A minibinder against a ubiquitin-like domain from Chloroflexota

The starting design is a 91-residue minibinder that meets its target, a ubiquitin-like domain-containing protein from Chloroflexota, with both an extended segment and a helical face. All structures and binding effects here are model predictions, so experiments might show something different.

Target sequence: MASIKVIIYDPTGSKKTPVELPGDVPMRRLIPALVSKMGLPTNQGANPITYRLDHRSSGKRLSDDESLADAGVQEDDILSLFPEVTAG

Starting design: SRALARELREALRIYRRLLEAEYGGEEEEEEEEDGVTVYETTEYDIDGLVEDTEFFIRAARRGEDMAAVRLFLSFLRHNIREARRRLRERQ

Co-folded model of the target and the binder:
């Protein structure tokens, strides 16, 4: 398993959590697993919350079809979790 | 919304006190799920917390991006619940 050790910033900017993530799994599968592992909420009331990862060093938001390897994420890079409410 | 700005400020006050009391990480987990492993100590950034929360307090007072403001508040409350749980388990 090719994994990459990165640092995850939580949505409030208060928590920096080192994690080891698979480098070859697309974001649409990786992000739900990460959110679940970190115990983050998946709903705000009746409204689902979806998450995106932003790659700090490149300034790019990782797309659903990208893996960390596809995006060029390196060891010890910082990824910020950004929540979005799907139904508005 | 003055009420929402007040809620944010109160949540900031509470969470900041909890983090200052806790100081240091205890959220190491060794479980794997789809290859995700969280196994190092979480670090807390109180300055980052204050900066982000003050930004959303100002947005709330101006009535801007209210869905984002409410979402941010929900994460503060989530983090408060977690911090309280951790402190209870230590005692």
């Amino acid at each position: 398993m090719a994994s990459i050790k990165v640092i995850i910033y939580d949505p409030t900017g208060s928590k920096k959590t080192p994690v080891e993530l698979p480098g070859d799994v697309p974001m649409r599968r990786l992000i739900p697993a990460l959110v679940s592992k970190m115990g983050l909420p998946t709903n705000q009331g009746a409204n689902p919350i979806t998450y995106r990862l932003d790659h700090r060093s490149s300034g790019k938001r990782l797309s659903d079809d990208e893996s960390l390897a596809d995006a060029g994420v390196q060891e010890d890079d910082i990824l910020s979790l950004f929540p979005e409410v799907t139904a508005g | 919304s003055r009420a929402l700005a007040r809620e944010l400020r109160e949540a900031l006050r509470i969470y900041r006190r909890l983090l200052e009391a806790e100081y240091g990480g205890e959220e190491e987990e060794e479980e794997e799920e789809d290859g995700v492993t969280v196994y190092e100590t979480t670090e807390y950034d109180i300055d980052g917390l204050v900066e982000d929360t003050e930004f959303f307090i100002r947005a709330a007072r101006r009535g801007e991006d209210m869905a984002a403001v409410r979402l941010f508040l929900s994460f503060l409350r989530h983090n408060i619940r977690e911090a309280r749980r951790r402190l209870r388990e230590r005692q």

The binder's second strand and the following loop run along target residues S14 to L21, with backbone hydrogen bonds from binder T37, E43 and D45 to target E20, K16 and S14. Binder V36 rests against target L21, A33, L34 and K37. On the binder's third helix, L71 and F75 cover a largely nonpolar target patch around I49 and P83, while F72, L76 and N79 surround target T12. Each variant is made from the working design, the best so far, and compared with it.

The first variant combines E29R and E82H, and predicted binding is essentially unaffected. Binder loop position 29 makes no lasting target contact with either side chain. On the third helix, H82 gives up the faint contact E82 has with target G39, so little changes at the interface. Neither edit is kept.

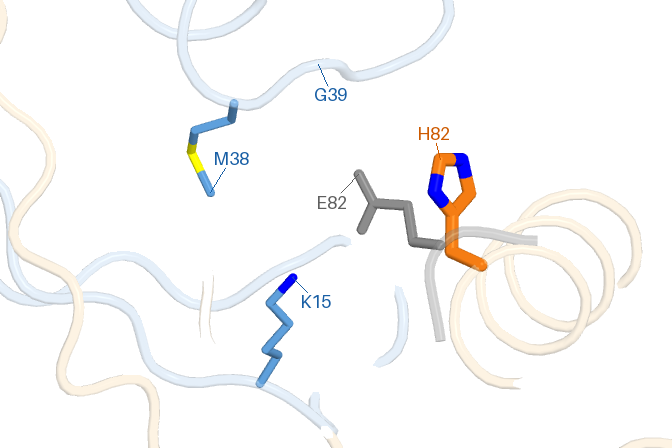
E82H beside target K15, M38 and G39, with the old side chain gray, the new one orange and target residues blue. Each close-up shows one of several predicted models, with close polar atoms joined by dashes; the discussion ignores those that don't recur across predictions.

Relative to the working design, G48E makes the predicted interaction stronger. G48, on the binder's second helix, only grazes target T12 and G13. Glutamate lies against target Y9 and G13 and forms a salt bridge with target R56. The gain plausibly comes from filling vacant space and meeting a positive charge, and glutamate also suits a helix better than glycine. G48E joins the working design.

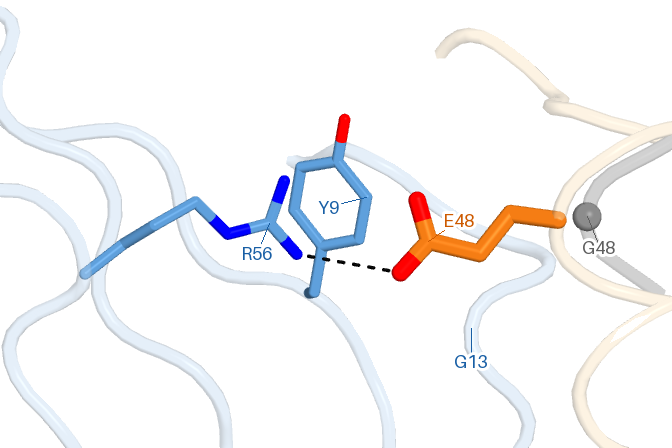
G48E with target Y9, G13 and R56.

With D45T and E82Y, the binder is predicted to hold the target far less firmly, and it has no reliable placement. In the working design, binder D45 pairs its backbone with target S14, and binder E82 forms a salt bridge with target K15. A β-branched threonine could distort the loop, and tyrosine cannot supply the charge. Either may be responsible, and both are dropped.

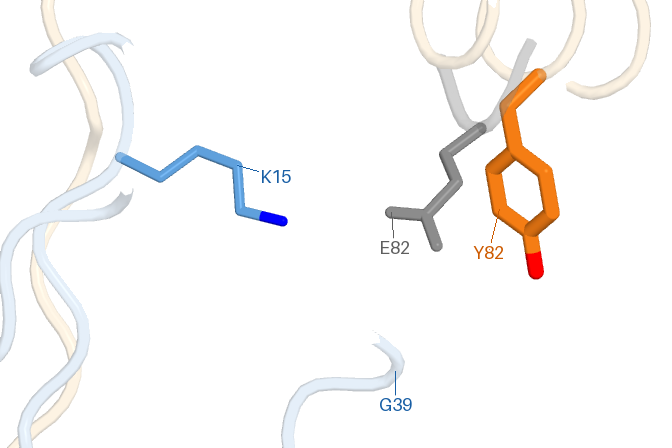
E82Y near target K15 and G39, with the variant laid onto the earlier design's pose.

The variant with D52N and F72I underperforms the working design in predicted binding. On the second helix, D52 has only marginal contact with target T12 and G13, whereas N52 hydrogen-bonds to the backbone of target P11 and T12. On the third helix, F72 rests on target T12, but I72 contacts P11 instead. Losing the ring may outweigh the new bonds, though this pair cannot separate the effects. It is not kept.

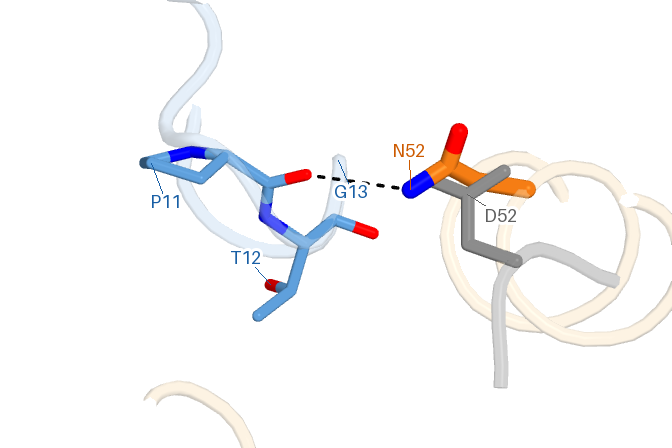
D52N with target P11, T12 and G13.

Predicted binding by the L76R variant trails far behind that of the working design. Binder L76 sits against target T12, and with arginine there the complex cannot be modelled with confidence. A long, charged side chain probably fits poorly in this close nonpolar contact, especially with target K15 nearby. Leucine stays.

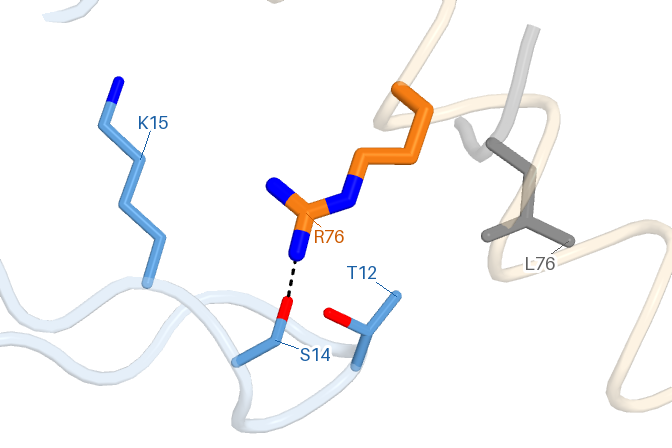
L76R with target T12, S14 and K15.

The next edit is F75I, which diminishes predicted binding. The binder's F75 ring lies among target P11, L40, P41, Y51 and P83, and the isoleucine variant has no dependable pose. Isoleucine is also hydrophobic, but it is shorter and branched, so it likely cannot span the patch as a flat ring does. Phenylalanine stays.

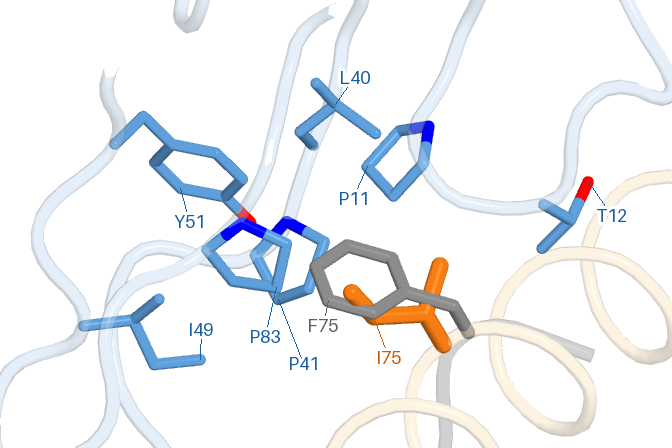
F75I with target P11, T12, L40, P41, I49, Y51 and P83.

Together, D34E and Y44K leave the predicted interaction about as strong as before. Both are in binder loops. Position 34 loses a faint contact with target A33, and position 44 trades tyrosine's contact with target K15 for a light touch on S14. Binder D45 meanwhile gains contact with target Y9, which may offset these losses. Neither edit is carried forward.

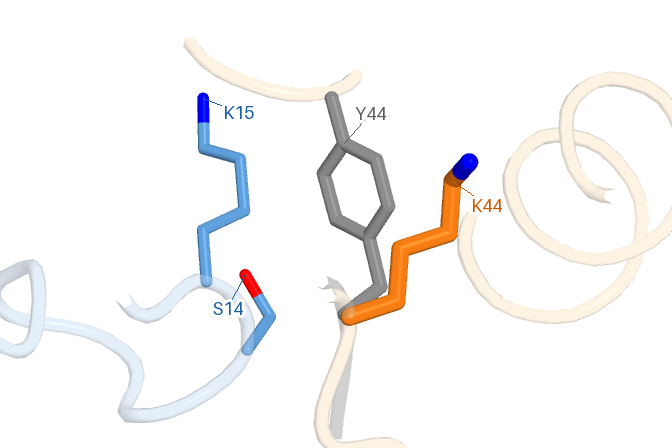
Y44K with target S14 and K15.

With R70W and F75Y, the modelled binder holds the target much less firmly. Binder R70 has a hydrogen bond to target Q44 involving the backbone, and F75 occupies the proline-rich patch. The variant yields no trustworthy pose. Tyrosine may push a hydroxyl into nonpolar surroundings, or tryptophan may crowd the third helix's approach. The loss cannot be assigned to one edit, and both are discarded.

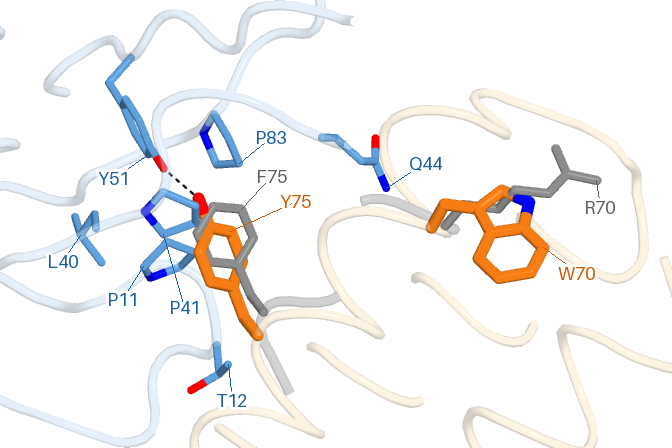
F75Y and R70W with target P11, T12, L40, P41, Q44, Y51 and P83.

The variant with D52N alone outperforms the working design in predicted binding. Where aspartate only skims the target loop, asparagine hydrogen-bonds to the backbone of target T12, and binder V38 also gains contact with target V19. An amide can donate a hydrogen bond, which a charged aspartate cannot, and it costs less to shield from water. This result points to F72I as the liability in the earlier pair. D52N is kept.

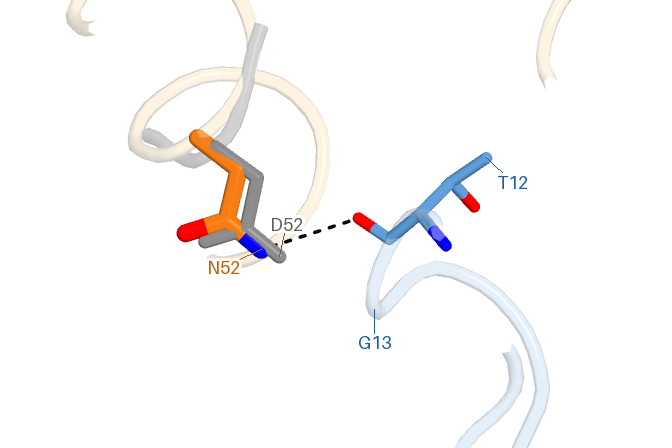
D52N with target T12 and G13.

Predicted binding by the F72W variant falls far short of the working design's. Binder F72 lies on target T12, and with tryptophan the binder's position becomes uncertain. The larger ring probably does not fit. Since isoleucine also appears unfavorable, the site seems to select for phenylalanine's size and shape, and F72 stays.

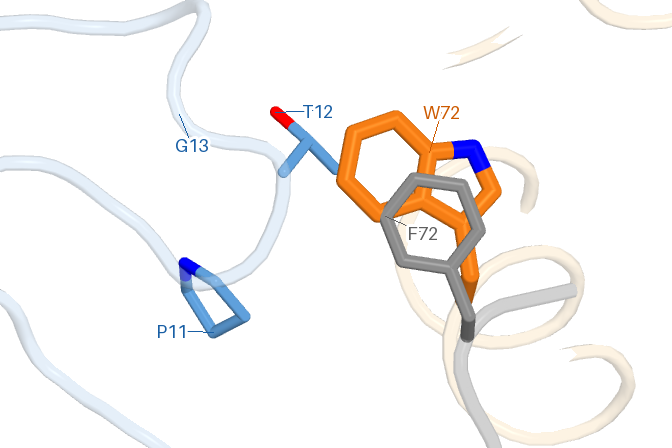
F72W with target P11, T12 and G13.

Next come T37P and T42V, which leave predicted binding largely unchanged. Proline has no backbone NH, and binder position 37 loses its backbone bond to target E20. Binder V42 contacts target K15 as threonine does. Binder E31, V36 and V38 also lose contacts with target K37, L21 and V19, respectively. The contacts do not explain why these losses cost so little. Neither edit is kept.

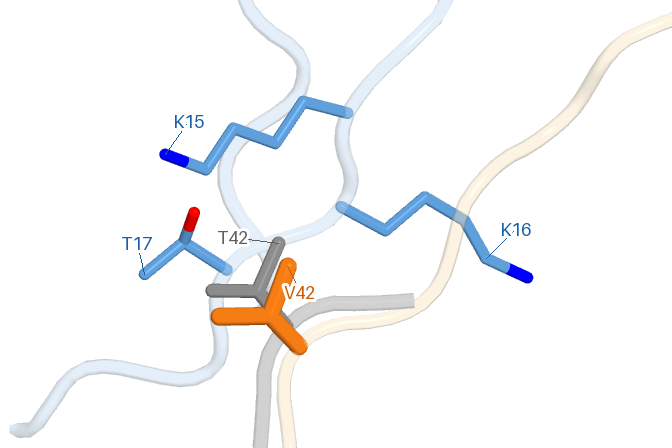
T42V with target K15, K16 and T17.

Relative to the working design, E29G and E31K make the predicted interaction stronger. Binder position 29 remains out of contact, and first-strand position 31 loses its contact and backbone hydrogen bond with target K37. Direct contacts therefore do not account for the gain. The edits may ease repulsion within the binder's long run of glutamates, or glycine may relax the loop. Both are carried forward, with no separate credit to either.

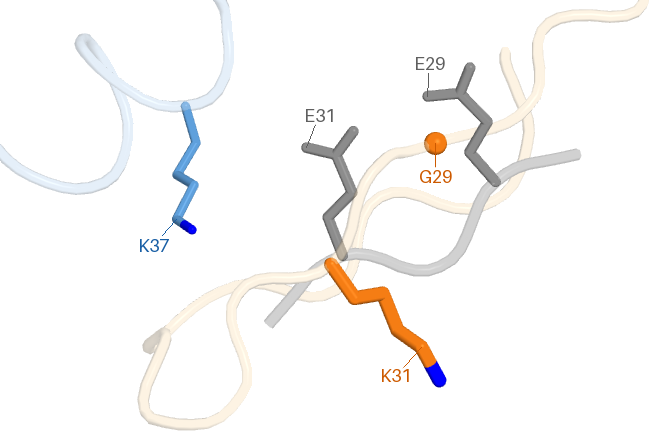
E31K and E29G with target K37.

With T37R, the binder is expected to hold the target about as firmly as before. In the working design, binder T37 now only brushes target V19 and E20, and arginine makes no persistent contact. A positive charge at this position is evidently not enough by itself, and threonine stays.

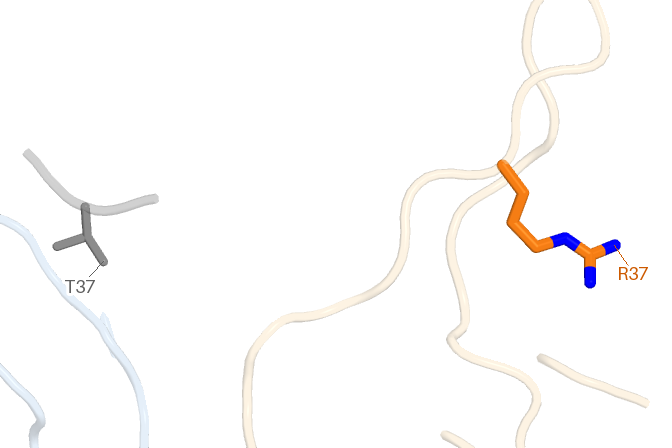
T37R with the old binder laid onto the new pose, where no target residue is close enough to be drawn.

The variant pairing T37R with Y39T outperforms the working design in predicted binding. Binder R37 now forms a backbone hydrogen bond and a salt bridge with target E20. In the adjoining loop, Y39 only grazes target T17 and P18, whereas T39 hydrogen-bonds to the P18 backbone and lies against V19 and E20. Binder K31, E33 and V38 gain contacts with target K37, S36 and T17, respectively, while binder E43 loses its salt bridge to target K16. Since T37R alone is neutral, Y39T makes the difference, perhaps because a small, strand-favoring residue lets the backbones close up. Whether it needs R37 is untested. Both edits are kept.

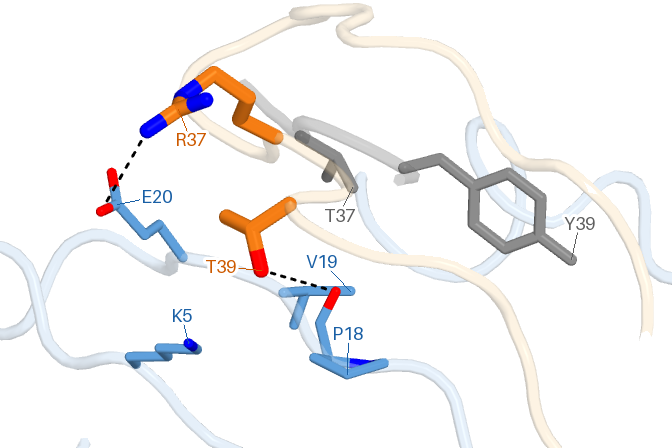
Y39T and T37R with target K5, P18, V19 and E20, the old binder laid onto the new pose.

Predicted binding by the Y44L variant trails that of the working design. Leucine still contacts target K15, but binder K31 and E33 lose their hydrogen bonds to target K37 and S36, and binder V36 leaves target L21. Lysine was tolerated here alongside D34E in an earlier design, so the cause may be a shift of the present strand arrangement more than a strict need for a ring. Tyrosine stays.

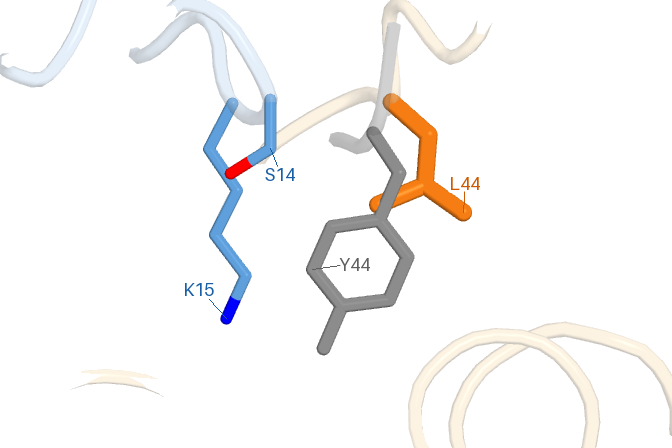
Y44L with target S14 and K15.

The next edit is E43D, and it diminishes predicted binding. Binder D43 keeps the backbone bond to target K16 and adds contact with that residue, yet the same distant contacts of binder K31, E33 and V36 disappear. The charge is unchanged, so the shorter side chain may alter the loop's shape and pull on the strands. Glutamate stays.

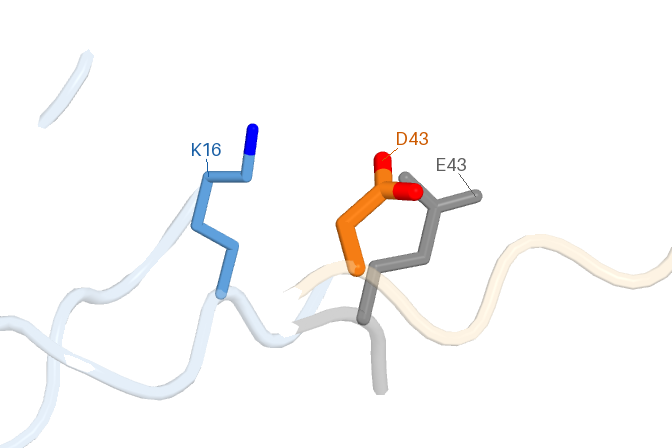
E43D with target K16.

Relative to the working design, E33S makes the predicted interaction neither clearly stronger nor weaker. On the binder's first strand, E33 hydrogen-bonds to target S36, whereas serine only grazes target K37. That bond appears dispensable, so its loss alone probably does not explain the Y44L and E43D results. The edit is not kept.

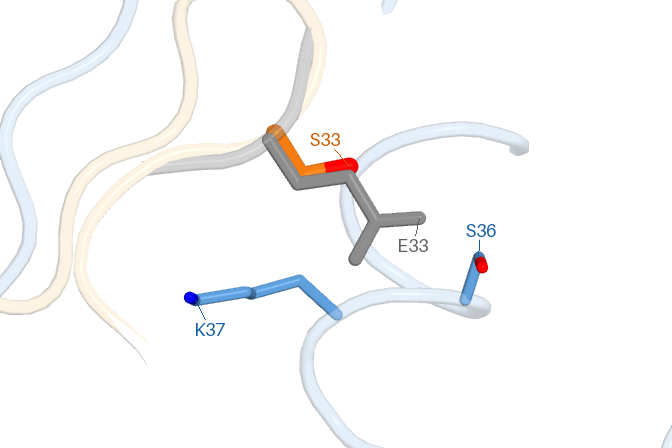
E33S with target S36 and K37.

The best design overall carries E29G, E31K, T37R, Y39T, G48E and D52N. It is predicted to bind far better than the starting design, and its interface is modelled with confidence.

Final design: SRALARELREALRIYRRLLEAEYGGEEEGEKEEDGVRVTETTEYDIDELVENTEFFIRAARRGEDMAAVRLFLSFLRHNIREARRRLRERQ

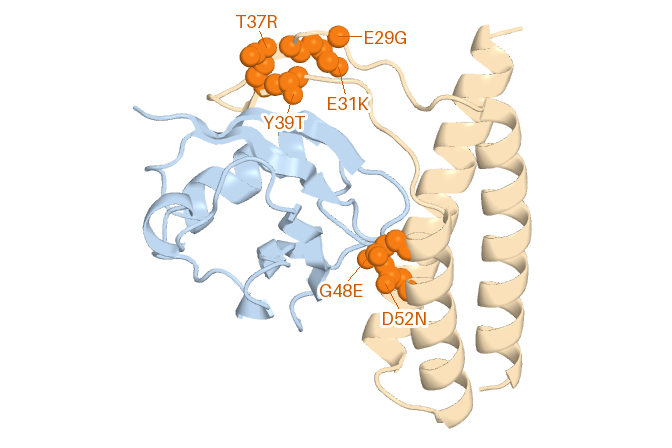
The whole final complex, with the target pale blue, the binder pale orange and the side chains that differ from the start as orange spheres.

For this target, the predictions favor a closely fitted nonpolar face on the third helix: phenylalanine at binder position 75 against target P11, P41, Y51 and P83, with phenylalanine at 72 and leucine at 76 against target T12. On the second helix, they favor glutamate at 48 to reach target Y9 and R56, and a neutral amide at 52 to bond with the T12 backbone. Binder V36, L71 and N79 also sit in the interface, but their alternatives are untested.

Along the target's strand, the predictions favor close backbone pairing, with threonine at binder position 39 and arginine at 37 facing target P18 to E20, and with E43 and Y44 retained. A less acidic stretch around binder positions 29 to 31 also fares better, for uncertain reasons. They argue against a charged arginine at 76, tryptophan or isoleucine at 72, isoleucine at 75, and the pairs D45T with E82Y and R70W with F75Y. Even a conservative loop edit calls for checking the whole interface, since it can keep its own contacts while distant ones are lost.